The surface of Cgi121 that the binder covers is built mainly from helices, with a few loop residues, and brings together two stretches that lie far apart in the chain. This target, a subunit of the KEOPS complex, comes from Candidatus Methanomassiliicoccus intestinalis. Every structure and binding outcome described here is computed, and none has been measured.

The target sequence is: MSKVCVLGARGNFVIEELKGKLQEIGVLGLDPQMVCGKDHLLAAADCAQRAFATQHHICSTLAMETMLYASGERQIAKAAEKMSIKSPQEVALVIFDRDPQEVLTQLSLTLDDTLLEPSEEKMLRFGISQAELASVTASKKYDLVLEHVAFASLRNK

The starting design, a 66-residue minibinder, is: SEEDEADARAEAGMTPAELRSLIEDILDFVRGYLNGNLRIYHSERDAARALRRARRAAARLIRLRQ

Predicted structure:
Amino acid sequence: MSKVCVLGARGNFVIEELKGKLQEIGVLGLDPQMVCGKDHLLAAADCAQRAFATQHHICSTLAMETMLYASGERQIAKAAEKMSIKSPQEVALVIFDRDPQEVLTQLSLTLDDTLLEPSEEKMLRFGISQAELASVTASKKYDLVLEHVAFASLRNK
Amino acid sequence: SEEDEADARAEAGMTPAELRSLIEDILDFVRGYLNGNLRIYHSERDAARALRRARRAAARLIRLRQ
């Protein structure tokens, strides 16, 4: 299984140029405002790795499959729209089988994991309702995003 | 399905506290399932059923709020 590293990073980039570089090196880059904790992306990456291992994957790359599950969407086009990088300064990275420091240096980015911290604002932006948030205690609310990842992973079987 | 109907009947008899406990137990299960860190045997079918239960329980809890 691929080793996965999830991190937040800051820089000053042209979004389309960064997307191109990320595609060339096989690193997934996402909008941190749609990321509700490192576990959100780690869980999505684990689902994607299992889909590839069992030949149930929908996408041609591990990065795209991870994005699909992280989004909770059924369609890759909607997942891309939801999760794509939106700021020229902030990115969430999912790195497979590479040294994270080397990736950050290559992309001229600075580590900032605070970008990945969950919040109710992010949960609402992601598509989790106020009513869903109220259905659990505070210590469990950020796990609601994992329910959406699991559901995305299972519905294509 | 018959399973879903039976689950829904059980959920209809639960208090708000019981519904919340059910939802939170399912979230703990989901975390274990997603991380590949299962200590008990679970099928994808069982995971899907649990997720449907959690969603129904949340909807019911919302309807029971004051």

The starting design cannot be placed on the target with confidence. Each round introduces a mutation into the best design so far.

In round 1, the complex between the target and the Glu24Ile variant is predicted to be less tight than that of the starting design. The mutation replaces an acid in the binder's second helix with a branched hydrocarbon. Neither version has a reliable pose, so contacts cannot explain the loss, and Glu24 stays.

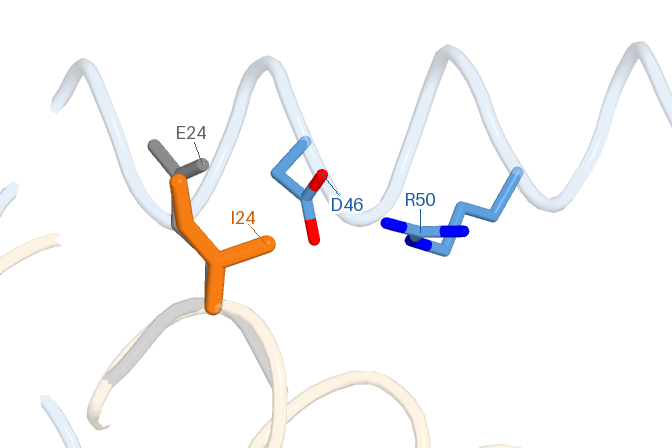
Glu24Ile near target Asp46 and Arg50, with the old binder laid onto the new pose, the old side chain in gray, the new in orange and target residues in blue. Here and below, any dashes link polar atoms that lie close in one sampled model; the text goes by what most predictions agree on, which may be fewer bonds.

Round 2 tests Asn35Ser, which, taken on its own, appears to favor predicted binding. The binder now adopts a credible pose, in which Ser35, on the second helix, only grazes target Asp46 and Arg50. A smaller polar side chain may be easier to accommodate here, although such faint contact hardly explains the gain. Ser35 is carried forward.

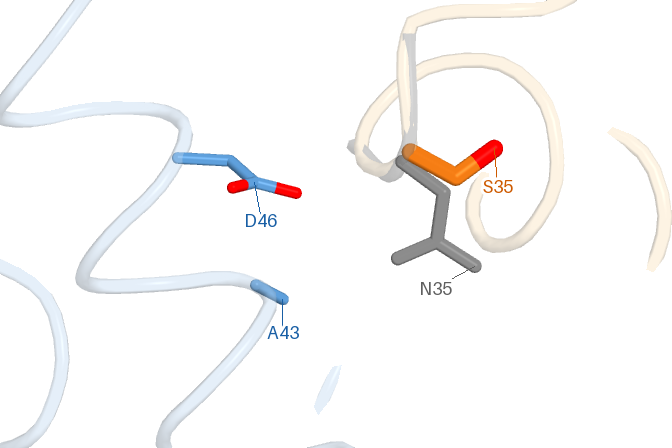
Asn35Ser with target Ala43 and Asp46.

Round 3 evaluates Arg31Asn, and this binder is predicted to bind far more weakly than the best design so far. From the second helix, Arg31 forms salt bridges with target Asp39 and Asp143 and lies against Leu146, linking both stretches of the site. With asparagine the pose becomes uncertain, perhaps because it is too short to span this surface. Arg31 is retained.

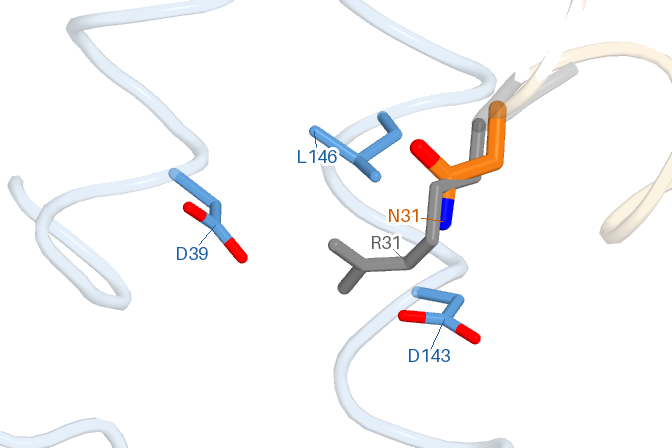
Arg31Asn with target Asp39, Asp143 and Leu146.

Round 4 places Glu24Thr in the binder, giving what is likely a much poorer binder in the model. Glu24 rests against target Val136, Thr137 and Lys140, and hydrogen-bonds to both the backbone and side chain of Thr137. Threonine leaves no dependable pose and is rejected. Like isoleucine, it is shorter and branched near the backbone, which suggests that this target loop needs glutamate's reach and hydrogen-bond acceptors.

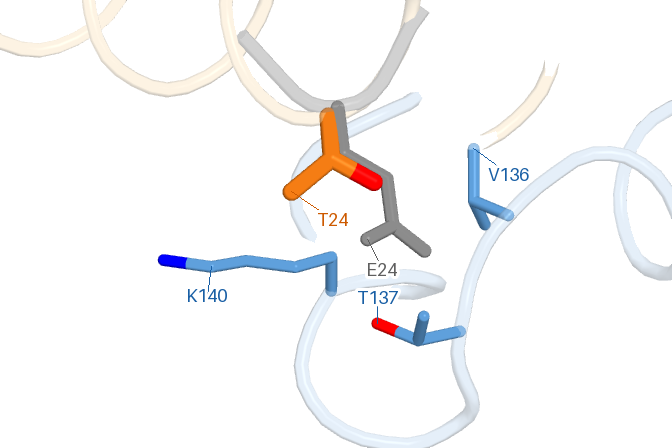
Glu24Thr with target Val136, Thr137 and Lys140.

In round 5, Arg20Tyr probably impairs binding severely, according to the prediction. Arg20, a turn earlier on the same helix, lies against target Val136, whereas the tyrosine variant cannot be placed reliably. A rigid ring may fit this edge less well than a flexible chain, and Arg20 remains.

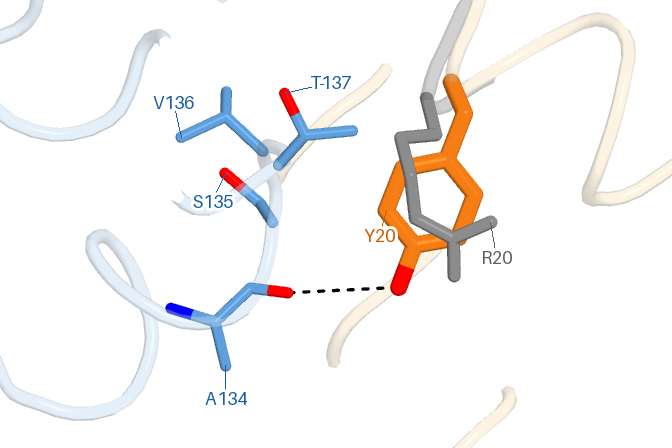
Arg20Tyr with target Ala134, Ser135, Val136 and Thr137.

Round 6 assesses Asp28Ser, and the variant is expected to bind less strongly than the best design so far. Asp28, also on the second helix, forms a salt bridge with target Lys140 while sitting close to the like charge of Asp143. Serine removes both interactions, and the pose becomes doubtful. The attraction seems to outweigh the repulsion, and Asp28 is kept.

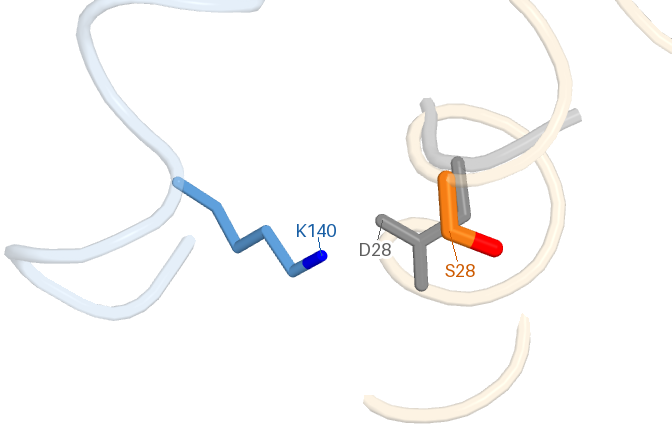
Asp28Ser with target Lys140.

In round 7, the Ala58Lys variant is predicted to form a far tighter complex than the best design so far. Ala58, on the third helix, scarcely reaches target Ser135. Lysine extends along target Glu132 and forms salt bridges with both Glu132 and Glu147, so its length and charge plausibly suit this acidic patch. Elsewhere, binder Leu27 comes to rest on Glu147, and binder Arg39 pairs with target Asp46. Lys58 is carried forward.

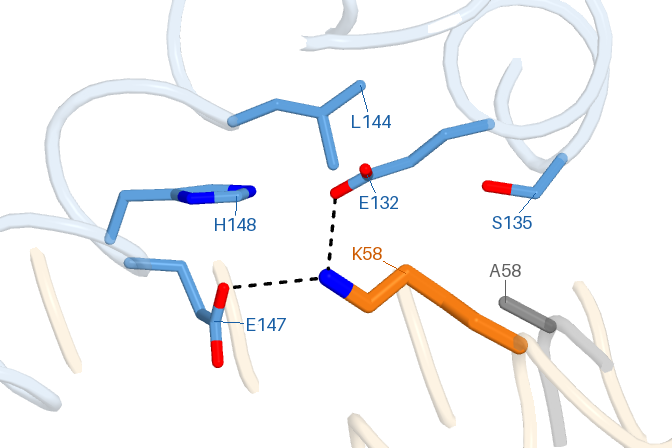
Ala58Lys with target Glu132, Ser135, Leu144, Glu147 and His148.

Round 8 tests Ala54Ser, which by itself appears neutral for predicted binding. Ala54, on the third helix, has no persistent target contact, while serine hydrogen-bonds to target Glu147. Binder Val30 also gains contact with Glu147, but binder Arg55 loses its salt bridge to it. These changes may cancel, and the mutation is not adopted.

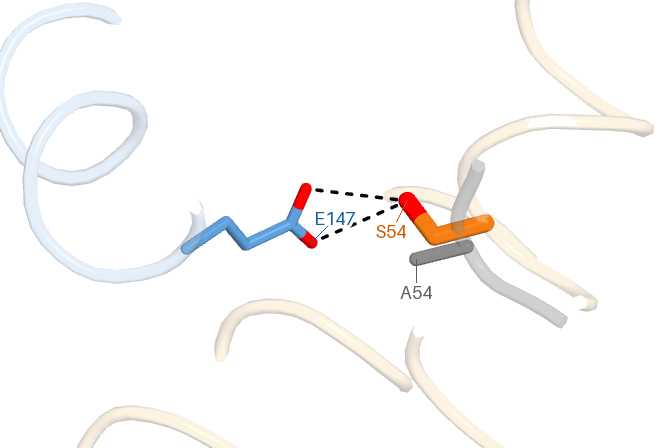
Ala54Ser with target Glu147.

Round 9 evaluates Thr15Ser, and the computed binding is about as strong as that of the best design so far. Position 15 lies in a binder loop, where neither residue holds a contact with the target. Removing a methyl group here seems immaterial, and Thr15 stays.

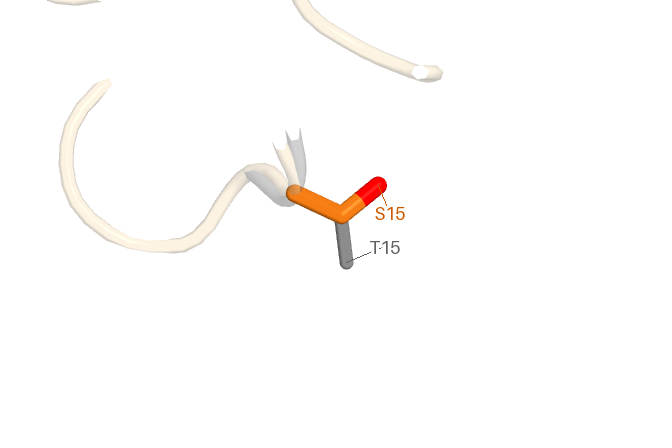
Thr15Ser, with no target residue close enough to be drawn.

Round 10 places Glu5Ala in the binder, which is likely on par with the best design so far in modelled affinity. Neither side chain engages the target from this position in the first helix, so the charge appears dispensable. The mutation is set aside.

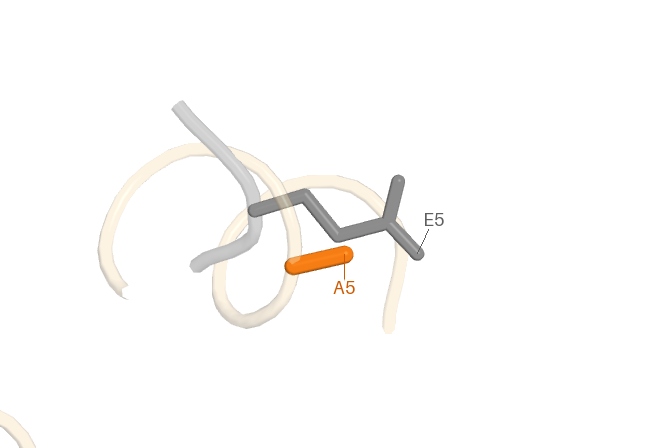
Glu5Ala, with no target residue near enough to show.

In round 11, Arg55Glu probably weakens binding, as modelled. Arg55, on the third helix, lies against target Glu147 and Phe151 and forms a salt bridge with the former. Glutamate keeps the Phe151 contact but brings negative charge close to Glu132 and Glu147, and binder Arg39 loses its bridge to Asp46. Repulsion from the acidic patch is a reasonable explanation, and Arg55 is retained.

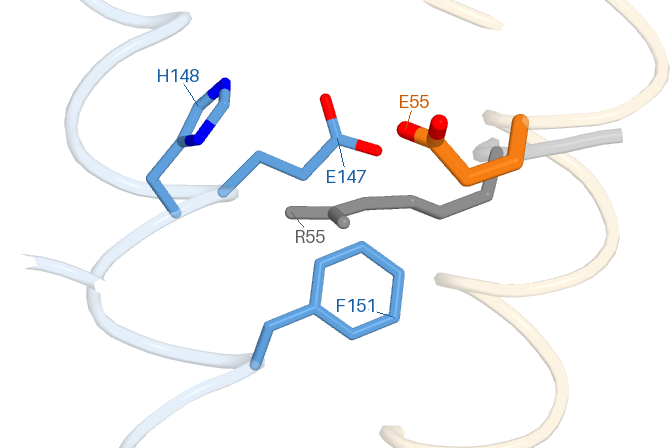
Arg55Glu with target Glu147, His148 and Phe151.

Round 12 assesses Arg65Met, and the variant is expected to bind about as strongly as the best design so far. At the end of the third helix, a hydrogen bond to the backbone of target Ala134 gives way to nonpolar contact with that residue. Binder Arg20 gains a hydrogen bond to the Ser135 backbone, while binder Arg39 loses its pairing with Asp46. Either long side chain seems acceptable, and Arg65 remains.

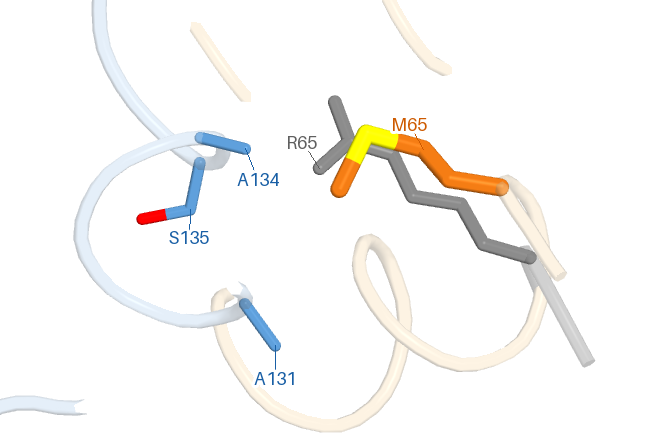
Arg65Met with target Ala131, Ala134 and Ser135.

In round 13, the complex with the Thr15Asp variant is predicted to be about as tight as that of the best design so far. Like threonine and serine, aspartate makes no lasting target contact from this loop, which may be why its charge is tolerated. Thr15 is kept.

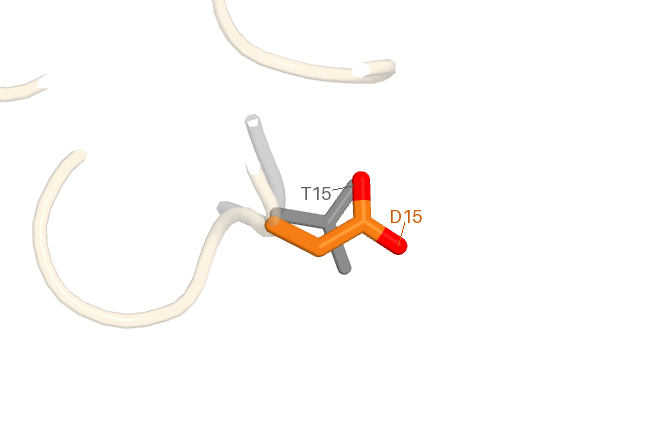
Thr15Asp, with no target residue within drawing range.

Round 14 tests Val30Arg, which alone appears to disfavor predicted binding strongly. Val30, on the second helix, sits against target Leu146. Arginine keeps that contact and reaches Ala150, but gains no salt bridge. Binder Leu34 loses its own contact with Ala150, Glu24 no longer rests on Thr137, and Asp28 moves away from Asp143. A bulky charged group on this nonpolar patch probably displaces the helix, and Val30 stays.

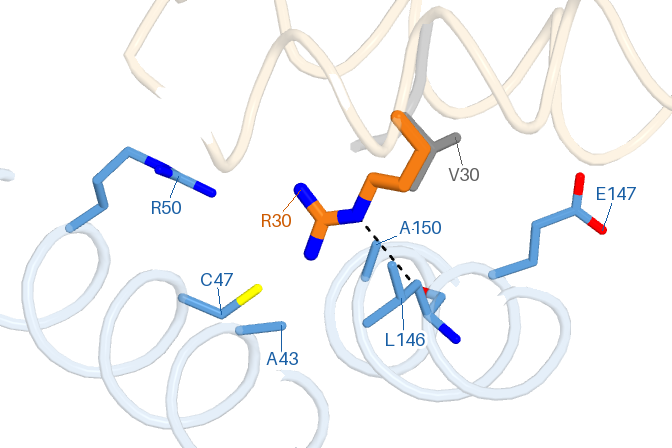
Val30Arg with target Ala43, Cys47, Arg50, Leu146, Glu147 and Ala150.

Round 15 evaluates Ala50Ile, and this binder is predicted to bind more strongly than the best design so far. Neither residue holds a target contact from this third-helix position. However, binder Val30 gains contact with target Glu147 and Arg31 settles against Asp143, while binder Leu51 leaves Glu147. The effect is presumably indirect, perhaps through packing within the binder. Ile50 is carried forward.

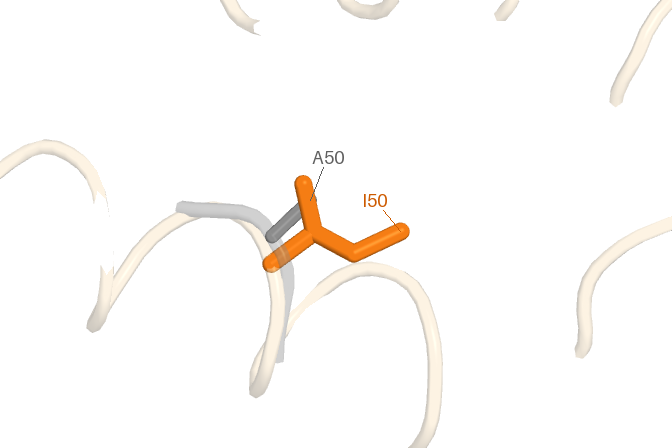
Ala50Ile, with no target residue close enough to appear.

Round 16 places Arg31Tyr in the binder, and the result is likely on par with the best design so far in predicted binding. Arginine's salt bridges to target Asp39 and Asp143 disappear, and tyrosine only brushes Asp39 and Leu146. The contacts do not explain this tolerance. Size may matter more than charge, or the design may depend less on this position than when asparagine was tried, before Lys58 and Ile50 were present. Arg31 is retained.

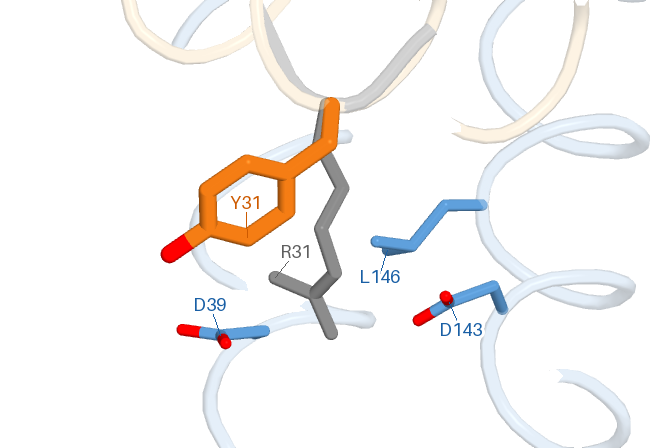
Arg31Tyr with target Asp39, Asp143 and Leu146.

The best design overall is Asn35Ser/Ala50Ile/Ala58Lys, which has a confidently modelled interface and is predicted to bind far better than the starting design.

Its sequence is: SEEDEADARAEAGMTPAELRSLIEDILDFVRGYLSGNLRIYHSERDAARILRRARRAKARLIRLRQ

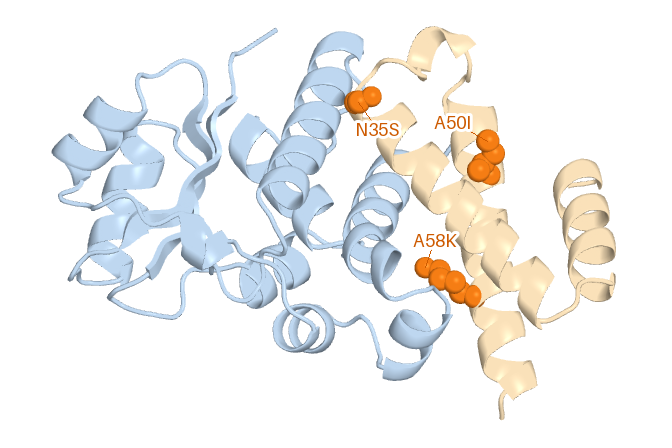
The whole final complex, with the target in pale blue, the binder in pale orange and the side chains that differ from the start as orange spheres.

The predictions favor a binder that engages this target through its second and third helices. On the third, they favor long, positive side chains at 58 and 55, facing target Glu132 and Glu147. On the second, they favor glutamate at 24 for hydrogen bonds to Thr137, an acid at 28 opposite Lys140, flexible arginine at 20 beside Val136, and a large residue, arginine or tyrosine, at 31. Compact, nonpolar Val30 suits target Leu146. Binder Leu27, Leu34 and Leu51 extend the modelled packing across target Leu144, Ala43, Ala150 and Phe151, although they were not varied.

Serine at 35 and isoleucine at 50 are also favored despite little or no direct contact, while binder positions 5, 15, 54 and 65 tolerate the mutations tried. The predictions argue against an acid at 55, a bulky charge at 30, an aromatic ring at 20, and shorter, uncharged replacements at 24, 28 and 31.